Student: What is the target, and where is its binding site?

Tutor: It is a threonine/serine exporter family protein from Enterocloster aldenensis, possibly just one domain. The site spans strands carrying both hydrophobic and charged side chains, and a helical patch with acidic ones.

Student: The target sequence is: MEVSRYLDLFVDIGQAMLEAGAGIHRVEDTIYRLCGAYGLGRADIFAIRSLILVTIREDTGKSYTDSRRIYGIGTNMARLEELNALSRYICRERPEAAEIDSEKGRMRGEEDEGKI

The starting binder, a nanobody, is: EVQLVESGGGLVQPGGSLRLSCAASGSLSSFNAVAWYRQAPGKGRELVAGILKSGATAYADSVKGRFTISRDNAKNTLYLQMNSLRPEDTAVYYCAFRRTVYGEGITTDYWGQGTLVTVSS

Folding the sequences together gives this model.
């Protein structure tokens, strides 16, 4: 399992939630639950309005750290609902990283244009 | 109740150094993250540096390479070593300790009273 790849995807979700206006505790809890669902190891998470910092420690003793600067926070309830639903789906079904990447792409609001 | 006391602030010339300390009445190991913030006159409070329970750190871009955050769990003390100080580093510096109960949705921040750092010639 590529711990760093999954961590990156989960912090992307947390970042998107924070940018959409989620409360800090919800962002930290979501990342924690996603990491737990995939057995990534012990997670320590620090989120504030300007930063997300996460460390995973594997049973092997190896550590992974991801840090994201947050430059803007808005309010987008529809997107927040989609991200919450995505996180619950991921925790329940535990899809492969490629599927998680695909779901993030779809959430960018692309429509079925068919004409291009 | 957790009490936090900052110290080490003062007046220093540009290019100088200071070390800030933040002593806690409780065990540092009970906090998920600890951090230094600062607030310059007329500005909002901003993160300077944070350190996780794991030891992982993050720094504001404006201080990276000049400031070092560290913690001493045995002494229940958080430190900020500030080198190559500039006039724009002038601010009241606050320590903050965060306790999070993951899965419960509980996050509590504890704040010190602040210590003034003035960098001027």
């Amino acid at each position: 399992m590529e711990v760093s790849r999954y961590l990156d995807l989960f912090v992307d979700i947390g970042q998107a939630m924070l940018e959409a206006g989620a409360g800090i505790h919800r962002v930290e809890d979501t990342i924690y639950r996603l990491c737990g669902a995939y057995g990534l190891g012990r997670a320590d998470i620090f989120a504030i309005r300007s930063l997300i910092l996460v460390t995973i420690r594997e049973d092997t003793g190896k550590s992974y750290t991801d840090s994201r600067r947050i430059y803007g926070i808005g309010t987008n309830m529809a997107r927040l609902e989609e991200l919450n639903a995505l996180s619950r789906y991921i925790c329940r079904e535990r899809p492969e990283a490629a599927e998680i990447d695909s779901e993030k792409g779809r959430m960018r609001g692309e429509e079925d244009e068919g004409k291009i | 109740e957790v009490q936090l006391v900052e110290s080490g602030g003062g007046l220093v010339q540009p290019g100088g150094s200071l070390r800030l300390s933040c002593a806690a009445s409780g065990s540092l190991s009970s906090f998920n993250a600890v951090a230094w913030y600062r607030q310059a006159p007329g500005k909002g409070r901003e993160l300077v540096a944070g350190i996780l329970k794991s030891g992982a750190t993050a720094y504001a871009d404006s201080v990276k390479g000049r400031f070092t955050i560290s913690r001493d769990n045995a002494k229940n003390t958080l430190y900020l070593q500030m080198n190559s100080l500039r006039p724009e580093d002038t601010a009241v510096y606050y320590c903050a300790f965060r306790r999070t109960v993951y899965g419960e949705g509980i996050t509590t921040d504890y704040w010190g009273q602040g210590t003034l750092v003035t960098v001027s010639s």

How should I read the results?

Tutor: Every structure and binding change here comes from a computational prediction, not an observation. Each round mutates the incumbent, the best binder so far. Numbering is sequential along each chain, without an antibody scheme.

Student: We begin with V101E+T107L in CDR3. Val101 has no steady target contact, and Thr107 grazes the target's His25 and Glu28. Would this variant bind more weakly than the start, or more strongly?

Tutor: More strongly, the model predicts, so it becomes the incumbent. Leu107 packs against the target's Ile24 and His25, while Glu101 finds no steady partner. Added hydrophobic contact plausibly helps, though neither mutation is tested alone.

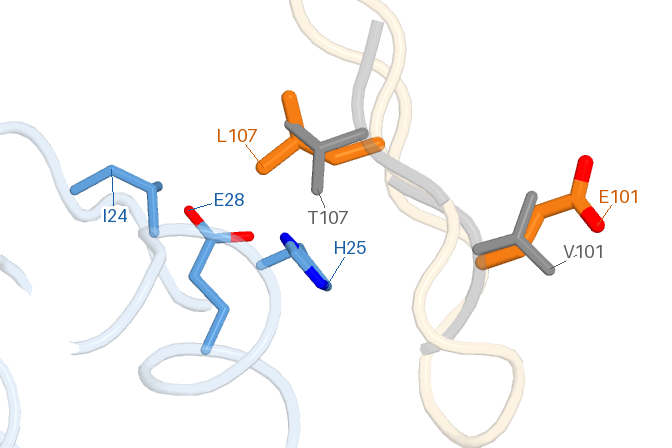
T107L and V101E are shown with target Ile24, His25 and Glu28, with old side chains gray, new ones orange and target residues blue. Each close-up shows one of several predicted models, with close polar atoms joined by dashes; a bond that most other predictions lack is treated as absent in the text.

Student: Lys53 in CDR2 only brushes the target's Asp44, and Leu107 rests on its Ile24 and His25. Would K53N+L107H strengthen the grip?

Tutor: No, the predicted grip weakens, and the incumbent stays. Asn53 still only brushes Asp44, His107 trades the packing for a hydrogen bond to target Glu28, and binder Leu52 loses contact with target Phe46. Lost packing may outweigh the new bond, but Asn53 could contribute.

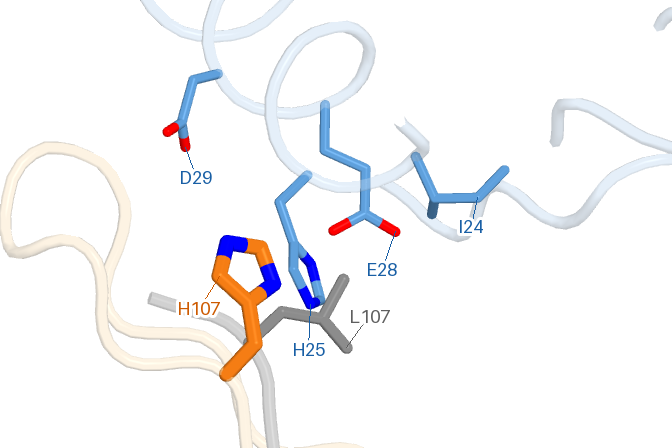
L107H is shown with target Ile24, His25, Glu28 and Asp29.

Student: Ala58 in CDR2 sits against target Leu51. Would A58V compromise the hold?

Tutor: Yes, severely in the prediction, so alanine stays. The model cannot place this variant confidently. Perhaps the spot is too tight for a branched side chain.

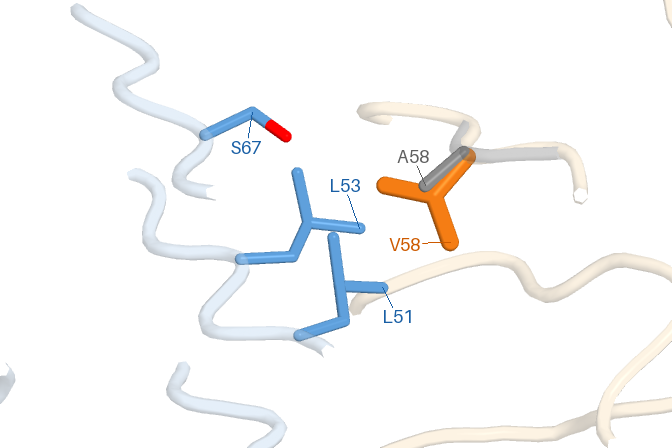
A58V is laid onto the earlier design's pose beside target Leu51, Leu53 and Ser67.

Student: Is the interaction likely to be reinforced by K53R, given how lightly the lysine meets target Asp44?

Tutor: Yes, it is predicted to be reinforced, and Arg53 is carried forward. It packs against Asp44 and forms a salt bridge, probably because its broad guanidinium group reaches the carboxylate more easily. Elsewhere, binder Asn32 gains a hydrogen bond to the target's Ile45 backbone and Leu52 gains contact with target Thr55, while framework Leu47 leaves target Phe46.

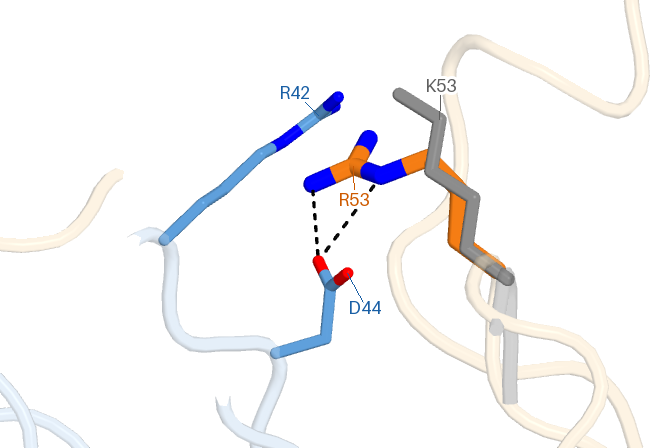
K53R is shown with target Arg42 and Asp44.

Student: Ser54 in CDR2 touches and hydrogen-bonds to target Thr55. Does S54Q favour or disfavour binding?

Tutor: Neither: computed binding is about the same, so serine stays. Gln54 hydrogen-bonds to the target's Asp44 and Arg57 and lies against Thr55 and Arg57. However, the Thr55 bond goes, as does Leu107's contact with target Ile24, so gains and losses may cancel.

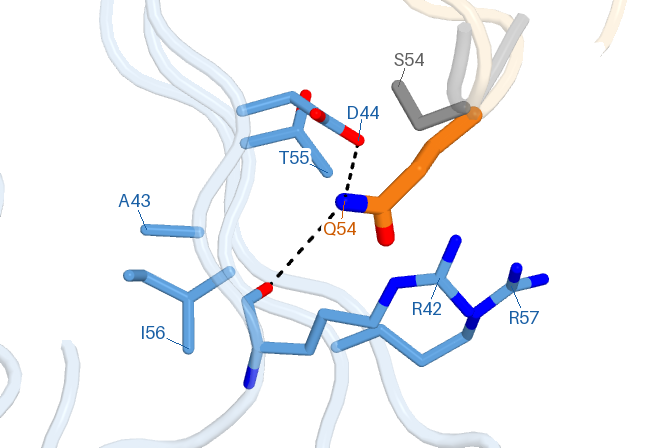
S54Q is shown with target Arg42, Ala43, Asp44, Thr55, Ile56 and Arg57.

Student: Val34 in CDR1 makes no lasting target contact. Would V34H bind more weakly than the incumbent, or more strongly?

Tutor: More strongly, by prediction, and it joins the incumbent. His34 makes no lasting contact either, and Asn32 loses its bond to the target backbone. The contacts do not explain this gain.

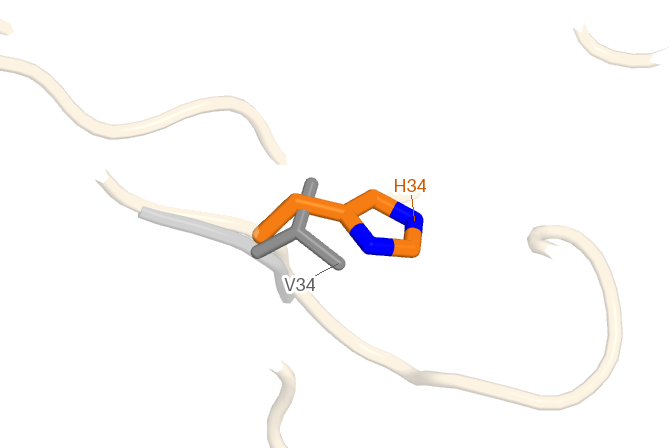
V34H is shown, with no target residue close enough to draw.

Student: Leu52 in CDR2 nestles among the target's Asp44, Ile45, Phe46, Leu53, Val54 and Thr55. Would L52Y strengthen the grip?

Tutor: No, the modelled grip is far weaker, and leucine stays. No reliable bound arrangement emerges. Tyrosine's large ring and hydroxyl may not fit such close surroundings.

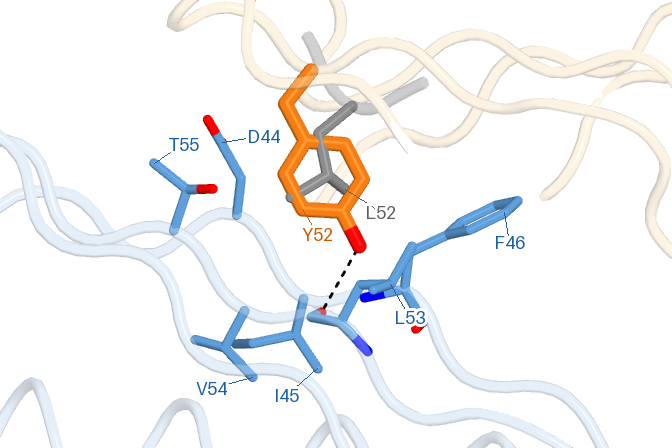
L52Y is shown with target Asp44, Ile45, Phe46, Leu53, Val54 and Thr55.

Student: Tyr102 in CDR3 packs against the target's Tyr32 and Ile45 and hydrogen-bonds to the Ile45 backbone, while Leu107 covers target Ile24 and His25. Would Y102T+L107A compromise the hold?

Tutor: Yes, a large loss is predicted, and both are dropped. The binder's placement becomes uncertain. Shortening both side chains probably strips away packing, though their shares cannot be separated.

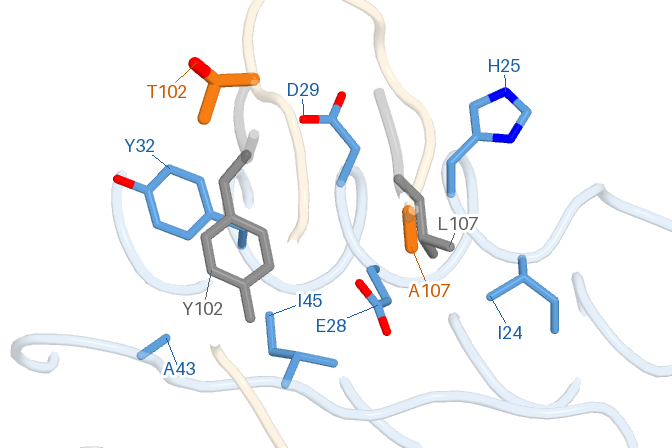
Y102T+L107A is laid onto the earlier design's pose near target Ile24, His25, Tyr32 and Ile45.

Student: Is the interaction likely to be reinforced by L52M+L107M? These leucines lie on the target's strands and helical patch, respectively.

Tutor: No, it is predicted to be badly undermined, so the incumbent stands. There is no trustworthy pose to inspect. Methionine is hydrophobic too, so leucine's shape may matter at one or both positions.

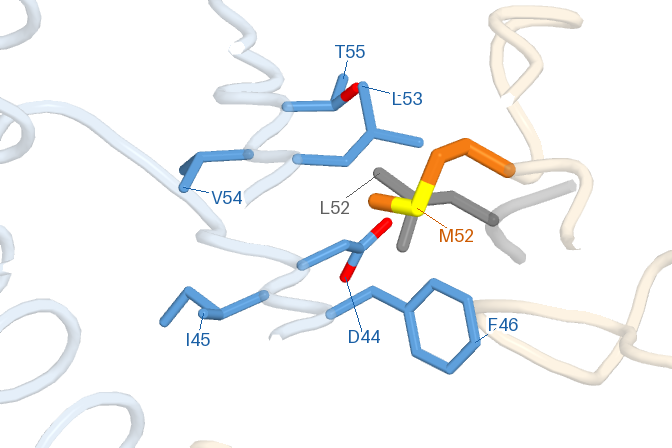
L52M is shown with target Asp44, Ile45, Phe46, Leu53, Val54 and Thr55.

Student: Does Y102V, replacing the ring that meets target Tyr32 and Ile45, favour or disfavour binding?

Tutor: It strongly disfavours predicted binding, and tyrosine stays. The model settles on no convincing complex. Valine lacks both the ring and the hydroxyl, so it presumably cannot reproduce tyrosine's reach and contacts.

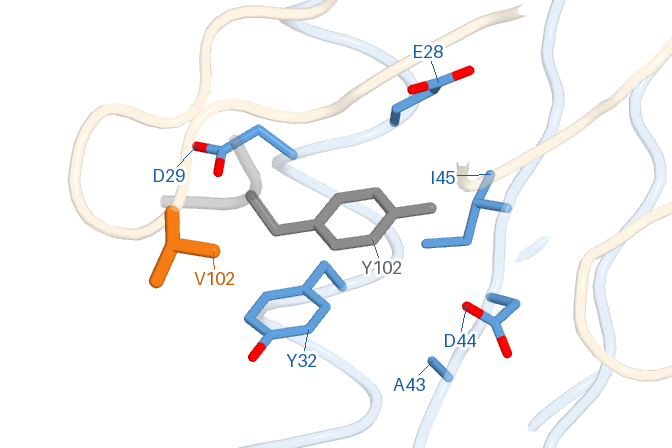
Y102V is laid onto the earlier design's pose near target Glu28, Asp29, Tyr32 and Ile45.

Student: Ser54 bonds to target Thr55, and Leu107 touches target Ile24 and His25. Would S54I+L107E bind more weakly or more strongly?

Tutor: Far more weakly, the model suggests, so neither is kept. Ile54 touches Thr55 without the hydrogen bond. Glu107 retains the packing but brings its negative charge near target Glu28. Repulsion and the lost bond could both hurt, even though binder Asn32 and Leu47 regain their contacts with target Ile45 and Phe46.

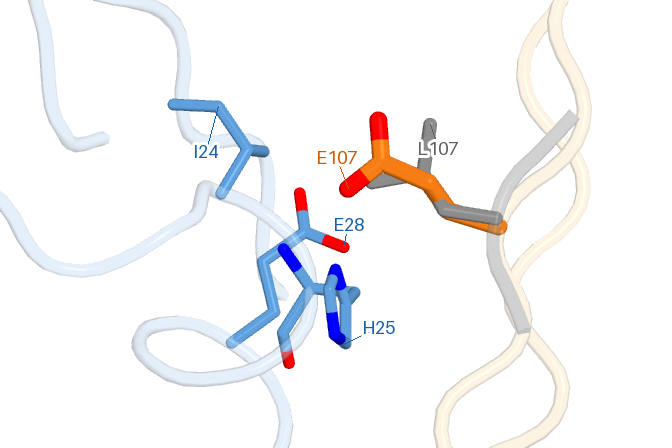
L107E is shown with target Ile24, His25 and Glu28.

Student: Gly105 in CDR3 just skims target His25. Would G105Y strengthen the grip?

Tutor: No, the predicted grip weakens greatly, and glycine stays. Tyr105 lies against the target's His25, Asp29 and Arg33 and hydrogen-bonds to Arg33, so the contacts do not account for the loss. The loop may need glycine's backbone freedom.

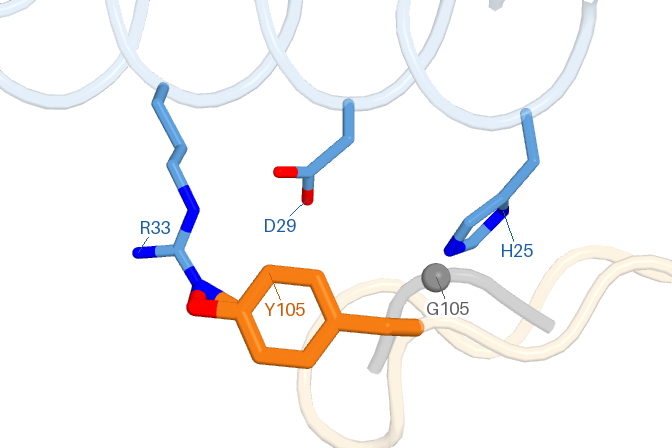
G105Y is shown with target His25, Asp29 and Arg33.

Student: Would L52G+L107R compromise the hold? It replaces the leucines lying by target Phe46 and Ile24, respectively.

Tutor: Yes, the computed hold is much poorer, and both leucines remain. No dependable pose results. Glycine would remove the packing on the strands, and arginine may suit the Ile24 patch poorly, but either could be responsible.

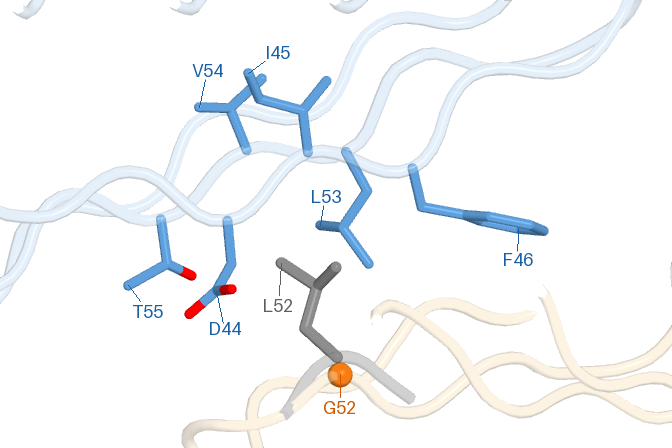
L52G is laid onto the earlier design's pose among target Asp44, Ile45, Phe46, Leu53, Val54 and Thr55.

Student: Arg53 pairs with target Asp44 but also sits near the like-charged target Arg42. Is the interaction likely to be reinforced by R53Y?

Tutor: No, it is expected to be greatly undermined, so arginine stays. The bound geometry is uncertain, but the salt bridge probably matters more than any relief from repulsion.

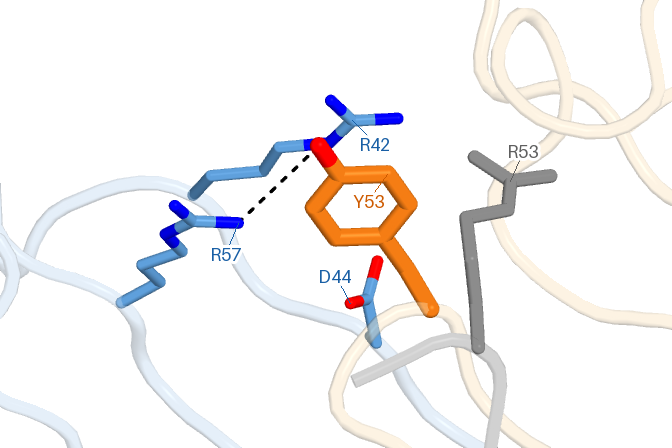
R53Y is shown with target Arg42, Asp44 and Arg57.

Student: R53P+R98K changes that Asp44 partner along with Arg98 in CDR3, which forms a salt bridge with target Glu28, leans on Phe46 and hydrogen-bonds to the Ala47 backbone. Does the pair favour or disfavour binding?

Tutor: It heavily disfavours modelled binding and is dropped. The binder cannot be placed with confidence. Proline removes a charge and constrains the backbone, while lysine keeps the charge but lacks arginine's flat, multi-donor tip. Either could hurt.

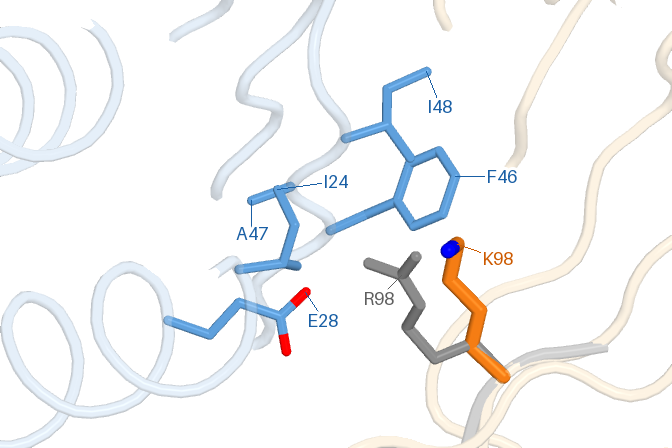
R98K is laid onto the earlier design's pose with target Ile24, Glu28, Phe46, Ala47 and Ile48.

Student: Ala35 in CDR1 makes only glancing contact with target Phe46. Would A35G compromise the hold?

Tutor: Yes, the predicted hold falls sharply, and alanine stays. No clear pose emerges, and so faint a contact hardly explains it. Glycine might loosen the nanobody's own structure.

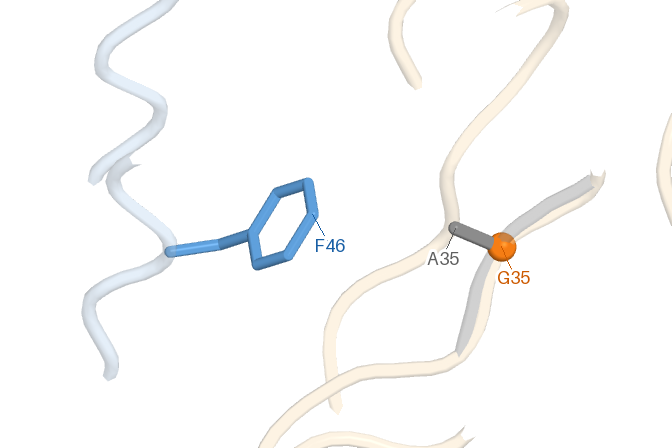
A35G is laid onto the earlier design's pose beside target Phe46.

Student: Which design is best overall?

Tutor: The one carrying V34H+K53R+V101E+T107L. Its predicted binding is far better than the start's, with moderate confidence in the modelled interface.

Its sequence is: EVQLVESGGGLVQPGGSLRLSCAASGSLSSFNAHAWYRQAPGKGRELVAGILRSGATAYADSVKGRFTISRDNAKNTLYLQMNSLRPEDTAVYYCAFRRTEYGEGILTDYWGQGTLVTVSS

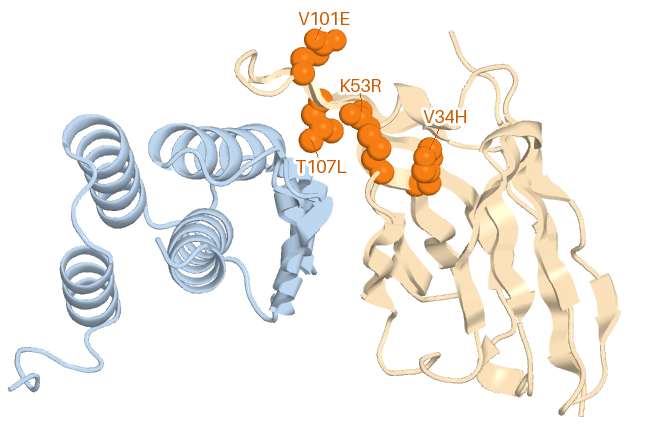
The whole final complex shows the target in pale blue and the binder in pale orange, with side chains that differ from the start as orange spheres.

Student: So what does this target want from a binder?

Tutor: Along the target's strands, the predictions favour a snug leucine at binder position 52, arginine at 53 to pair with Asp44, and a small alanine at 58 against Leu51 and Leu53. Position 54 accepts serine or glutamine, both hydrogen bonders. Toward the helical patch, they favour tyrosine at 102, spanning target Tyr32 and Ile45. Leucine at 107 on Ile24 and His25, and arginine at 98 facing Glu28, also look preferred, though that evidence comes from paired mutations.

Binder Ala33 and Leu47 add packing, and Asp61 pairs with target Arg69, but these are untested. His34, Ala35 and Gly105 in the binder are favoured despite little or no contact, so such positions are not automatically free to change. The predictions argue against extra bulk at 52, 58 or 105, losing the ring at 102 or the positive charge at 53, and probably placing an acid beside the target's Glu28.